The surface covered by this nanobody was made mostly of loops, with hydrophobic side chains set among charged and polar ones. It belonged to a eukaryotic CMP/dCMP-type deaminase domain-containing protein. All structures and binding effects described here were computed with a model, and none was measured.

Target sequence: MADNGLDKHYMNLAIIQAHKCIPSVGAFNVGAILVSDDNTTIIHAHSRELPGNTHAEECCFLKLLANTTSDTLAAESLPSPSTTGATIYSTMEPCGERLSGKMPCADLIIKARIRRVVIGASEPPNFISQTVGEAKLKEAGIVYDVMPEFREACLAPNKHLTTQ

Starting nanobody, numbered sequentially rather than by an antibody scheme: QVKLEESGGGLVQAGGSLRLSCAASERVFNFHNAAWFRQAPGAEREFVAVISGSDGETYYADSVKGRFTISRDNAKVTVYLQMNNLKREDTAVYFCAVRRRGGSFQPPSSYVYWGQGTQVTVSS

At the outset, the binder's CDR1 lay against target Phe28, Phe127 and Thr162. CDR2 gathered around target Leu99, and Arg99 in CDR3 formed a salt bridge with target Glu97. Each variant was compared with the reference, the best design up to that point.

With E57I and Y59L in CDR2, predicted binding was reduced. Binder Glu57 had formed a salt bridge with target Arg98 and hydrogen bonds to the Leu99–Ser100 loop, whereas Tyr59 only grazed that loop. The variant could not be placed reliably, perhaps because isoleucine can supply none of these polar bonds.

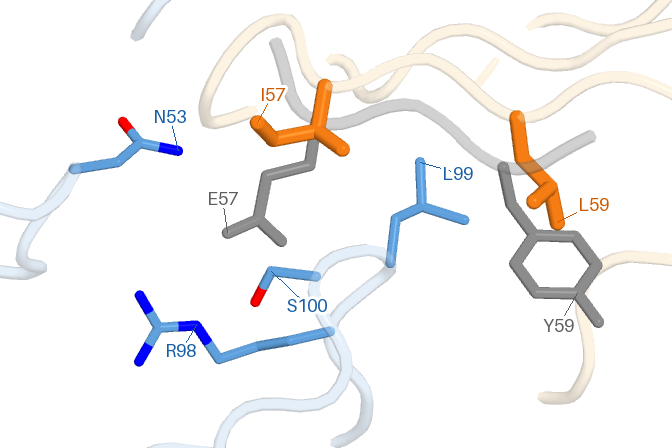
E57I and Y59L near target Arg98, Leu99 and Ser100, with old side chains gray, new ones orange and target residues blue. Dashes in these pictures mark polar contacts in a single prediction; some don't hold up in repeat predictions, and the text doesn't count them.

The combination N30F, S52N, G53P and R101T was superior by the score and became the reference. In CDR1, Asn30 had hardly reached the target, but Phe30 nestled among its Phe28, Met92, Leu155, Leu161 and Thr162, plausibly burying hydrophobic surface. Binder Asn52 kept the contact with target Leu99, Pro53 touched only lightly, and Thr101 gave up the arginine's packing against target Glu123 and Thr131. No substitution could be credited alone.

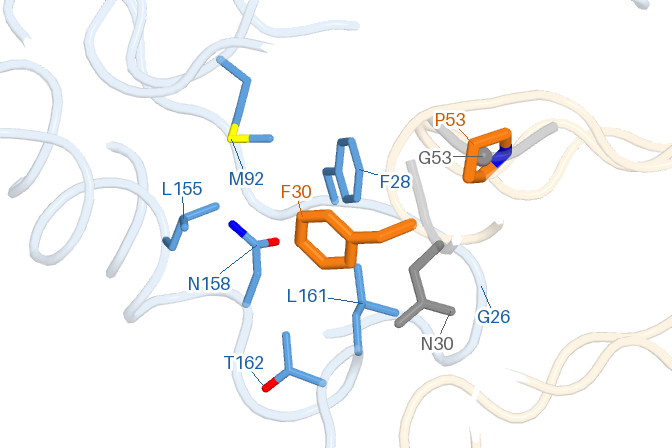
N30F and G53P near target Gly26, Phe28, Met92 and Leu161, with the old binder overlaid on the new pose.

S54D, G56H and E57V together were predicted to diminish binding sharply. Binder Ser54 and Gly56 had made backbone hydrogen bonds with target Phe28 and Gly26. No dependable pose emerged, but larger side chains may have crowded this close approach while valine removed the salt bridge of Glu57.

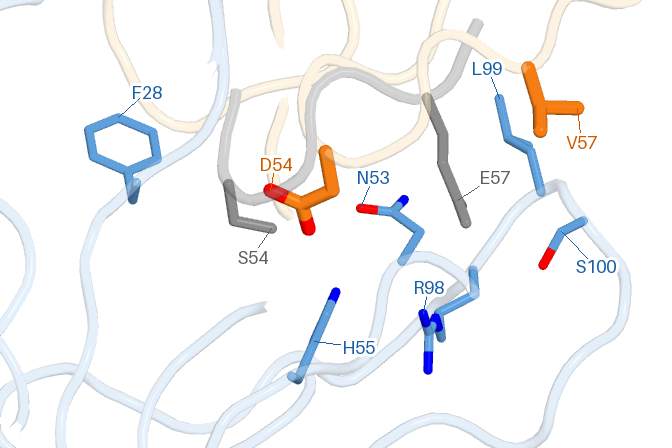
E57V and S54D beside target Phe28, His55, Arg98 and Leu99.

Predicted binding was improved by F30D, N33S and Y113N, and all were carried forward. Binder Asp30 retained only target Phe28 from the phenylalanine's cluster, Ser33 remained marginal, and Asn113 in CDR3 lost the tyrosine's hydrogen bond to the backbone of target Phe127. The gain may have arisen elsewhere: binder His32 now rested against target Thr131, and binder Asn52 bonded to the backbone of target Glu97. A large hydrophobic residue at position 30 was evidently dispensable.

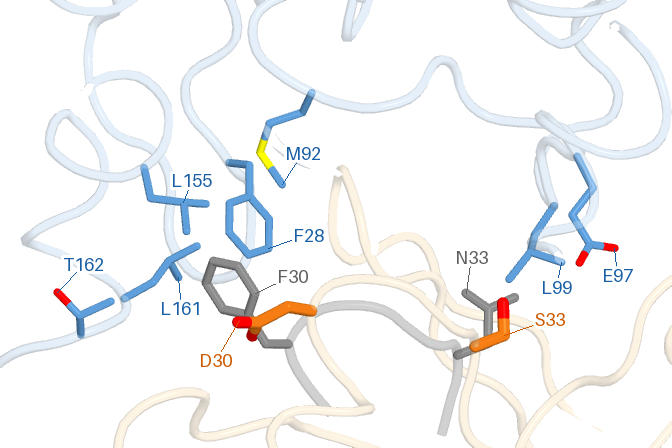
F30D and N33S with target Phe28, Met92, Glu97 and Leu161.

A variant carrying S54D, G56H, E57Q and Y59W was far less likely to bind, by the model, and had no trustworthy pose. Glutamine can form hydrogen bonds but lacks the charge that paired binder Glu57 with target Arg98. Crowding near target Gly26 and Phe28, or a bulkier ring where binder Tyr59 now met target Leu99, could also have contributed.

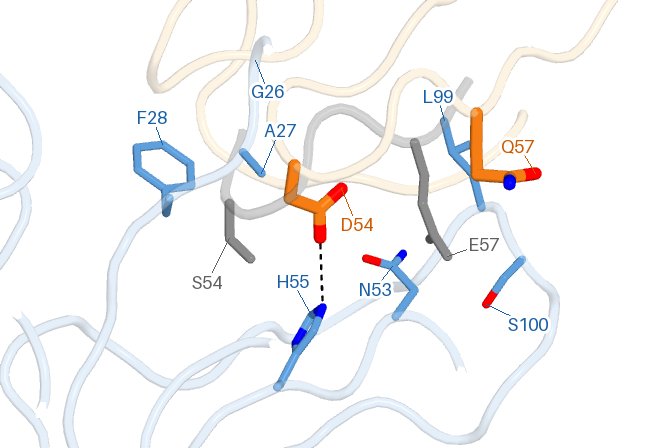
E57Q and S54D near target Gly26, Phe28, Leu99 and Ser100.

H32T with N52W was markedly inferior by the score. Binder His32 had hydrogen-bonded to target Glu123 and lain against Ile128 and Thr131, while binder Asn52 held the backbone of target Glu97. The model found no convincing placement, possibly because threonine was too short and tryptophan too bulky to preserve those bonds.

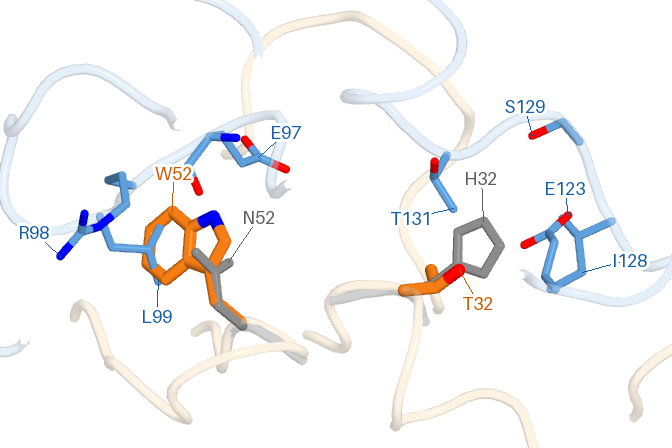
H32T and N52W overlaid on the earlier pose, with target Glu97, Leu99, Glu123 and Thr131.

Predicted binding fell steeply with S54Y, E57H and T101L, and the pose became uncertain. Binder Thr101 had settled against target Gln130, Thr131 and Ala135, where leucine might fit poorly. However, the variant also lost the acidic Glu57 and put a large ring at the backbone contact with target Phe28, so the cause was unresolved.

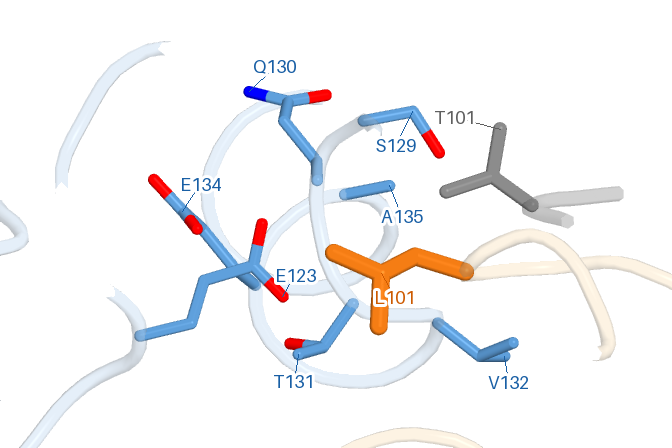
T101L overlaid on the earlier pose, beside target Gln130, Thr131 and Ala135.

F31Y and P107S were predicted to boost binding, and this variant became the reference. Binder Phe31 had contacted target Met92 and the stretch from Ala121 to Glu123. Tyr31 lay along target Ser122, Glu123, Pro124 and Phe127 and added a hydrogen bond to Arg151, a site suited to a ring with a polar tip. Binder Val112 also gained contact with target Ile128. Neither residue at CDR3 position 107 made lasting contact, so tyrosine was the likelier contributor, although it was not tested alone.

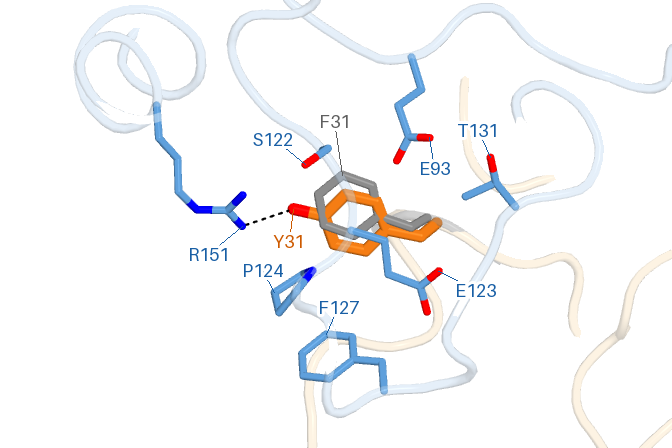
F31Y among target Ser122, Glu123, Pro124, Phe127 and Arg151.

After G56A and R99Y, predicted binding was essentially unchanged, and the reference was retained. Binder Ala56 fitted against target Gly26, while Tyr99 traded the salt bridge with target Glu97 for packing against Glu97 and Val132. The new contacts may have offset the lost charge pair.

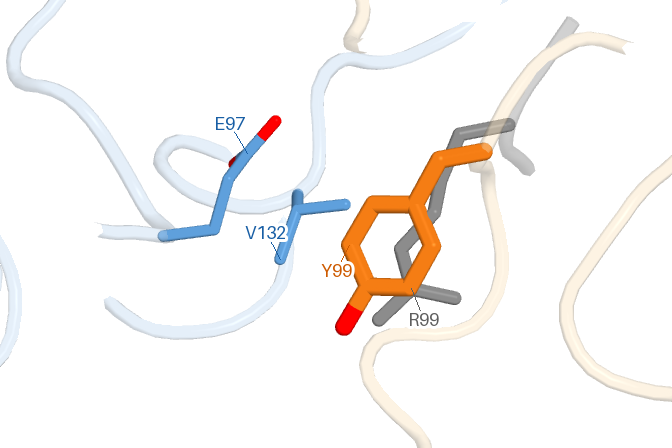
R99Y next to target Glu97 and Val132.

By the model, H32Y plus Q106R made binding much less likely. Binder Tyr32 kept the histidine's hydrogen bond to target Glu123 and its other neighbors, even adding Gln130. CDR3 position 106 had no persistent contact before or after. The contacts did not explain this result.

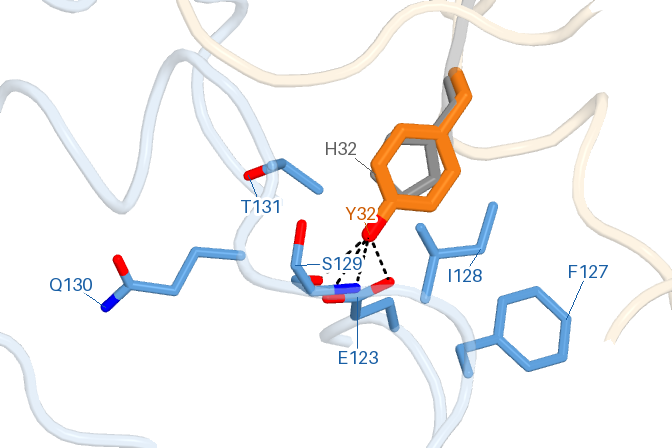
H32Y with target Glu123, Ile128, Gln130 and Thr131.

S54T, E57M and R100G gave a far inferior score and no reliable pose. Binder Arg100 had merely brushed target Val132, and Ser54 had bonded through its backbone. Glu57, by contrast, had linked target Asn53, Arg98, Leu99 and Ser100 in a polar network that methionine could not be expected to reproduce.

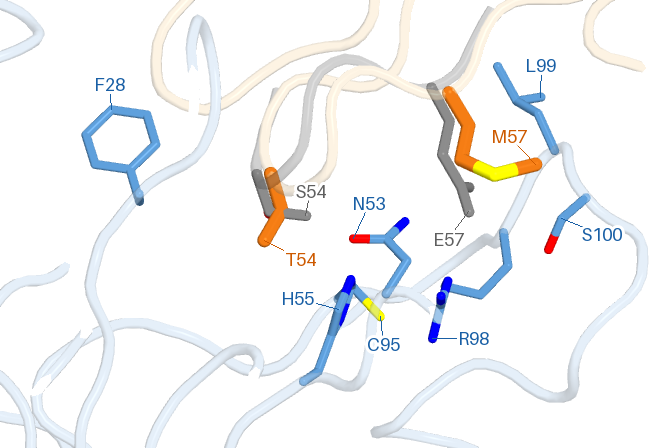
S54T and E57M overlaid on the earlier pose, near target Phe28, Asn53, Arg98 and Ser100.

The pair Y31R and N52D greatly reduced predicted binding. Binder Arg31 gained a salt bridge with target Glu93 and several hydrogen bonds, but gave up the tyrosine's contacts with target Phe127 and Arg151. Binder Asp52 bonded to the backbone of target Leu99 instead of Glu97. Binder His32 also lost packing, and Glu57 lost its salt bridge, so the new polar bonds apparently could not compensate.

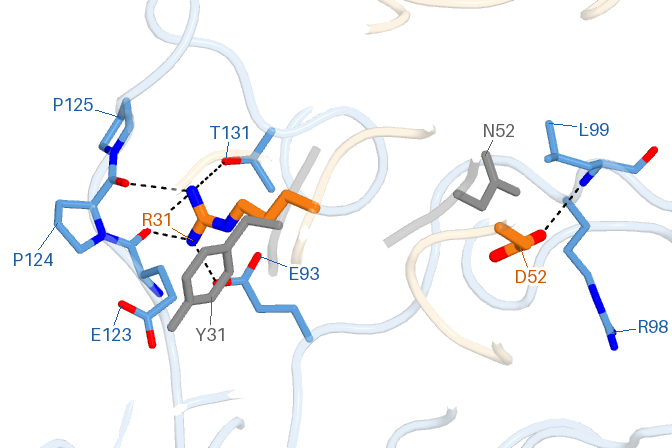
Y31R and N52D with target Glu93, Arg98, Leu99, Glu123 and Pro124.

E26N, Y31N and V112I were likewise predicted to diminish binding severely. Binder positions 26 and 112 kept their respective contacts with target Phe127 and Ile128. The small Asn31, however, scarcely reached the surface that tyrosine had covered, and the salt bridge from binder Glu57 disappeared again. Loss of the ring was a plausible cause.

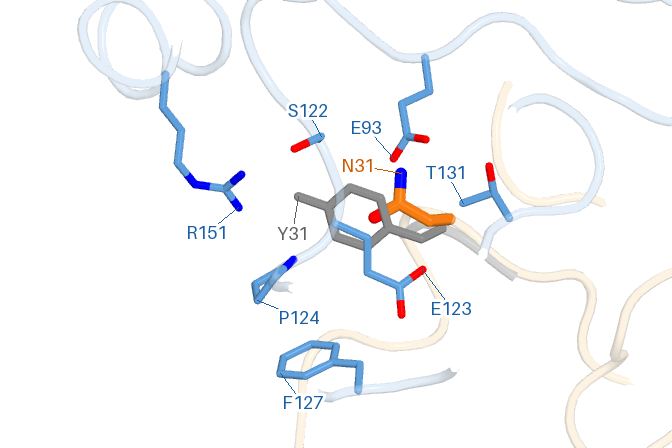
Y31N near target Glu123, Pro124, Phe127 and Arg151.

With S33G, D55N and T58P, the nanobody was much less likely to bind in the model, which could not settle on a pose. Binder Ser33 and Thr58 had been peripheral, but Asp55 had hydrogen-bonded to target Asn53 and His55 and formed a salt bridge with Arg98. Neutralizing it may have been costly, though glycine and proline could also have disturbed the loops.

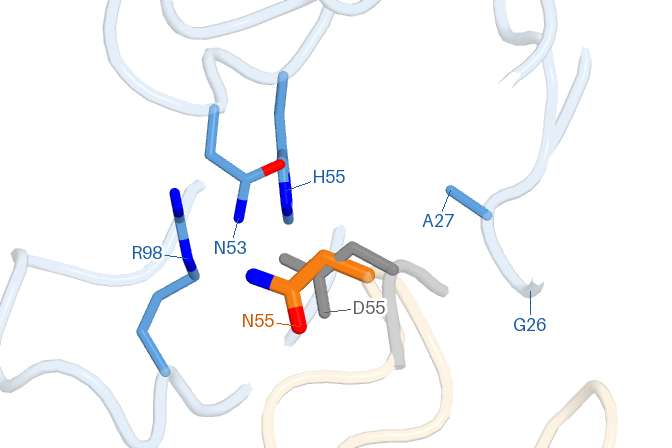
D55N overlaid on the earlier pose, beside target Asn53, His55 and Arg98.

D30E with Y59G left predicted binding strongly reduced. Binder Glu30 still met target Phe28, but Gly59 lost most of the tyrosine's contact with target Leu99. Binder Tyr31 also parted from target Phe127, and framework Ala75 lost a backbone bond to target Leu161, suggesting a wider shift that either substitution might have caused.

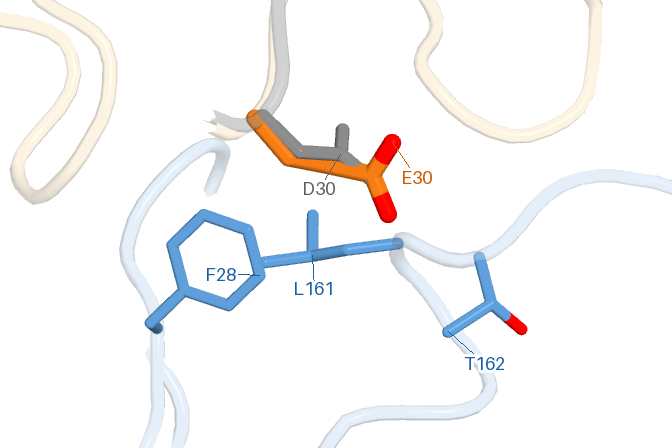
D30E near target Phe28, Leu161 and Thr162.

The best design overall was the one completed by F31Y and P107S. It also carried N30D, N33S, S52N, G53P, R101T and Y113N relative to the start, and had far better predicted binding with a confidently modelled interface.

Final nanobody: QVKLEESGGGLVQAGGSLRLSCAASERVFDYHSAAWFRQAPGAEREFVAVINPSDGETYYADSVKGRFTISRDNAKVTVYLQMNNLKREDTAVYFCAVRRTGGSFQSPSSYVNWGQGTQVTVSS

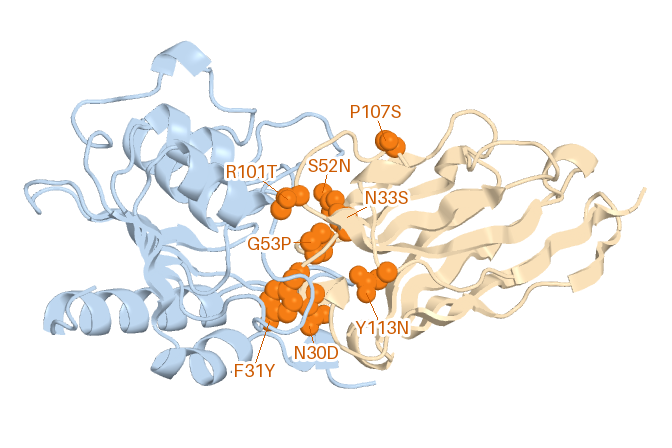
The final complex, with the target pale blue, the binder pale orange and side chains that differ from the start as orange spheres.

For this target, the predictions favored acidic residues at binder positions 55 and 57, facing target Arg98 and its polar neighbors. Every variant replacing either lost its pose, although always alongside other substitutions. In CDR1 they favored tyrosine at 31, spanning target Pro124, Phe127 and Arg151, and histidine at 32, bonded to target Glu123. The preferred CDR2 had asparagine at 52, small residues at 54 and 56, and Tyr59 joining the binder's Val50 and Phe105 around target Leu99. Positions 30 and 99 appeared more flexible. The changes to avoid, on these predictions, were removing the CDR2 acids, adding bulk at 52, 54 or 56, and giving up the rings at 31 or 59, even in exchange for extra polar bonds.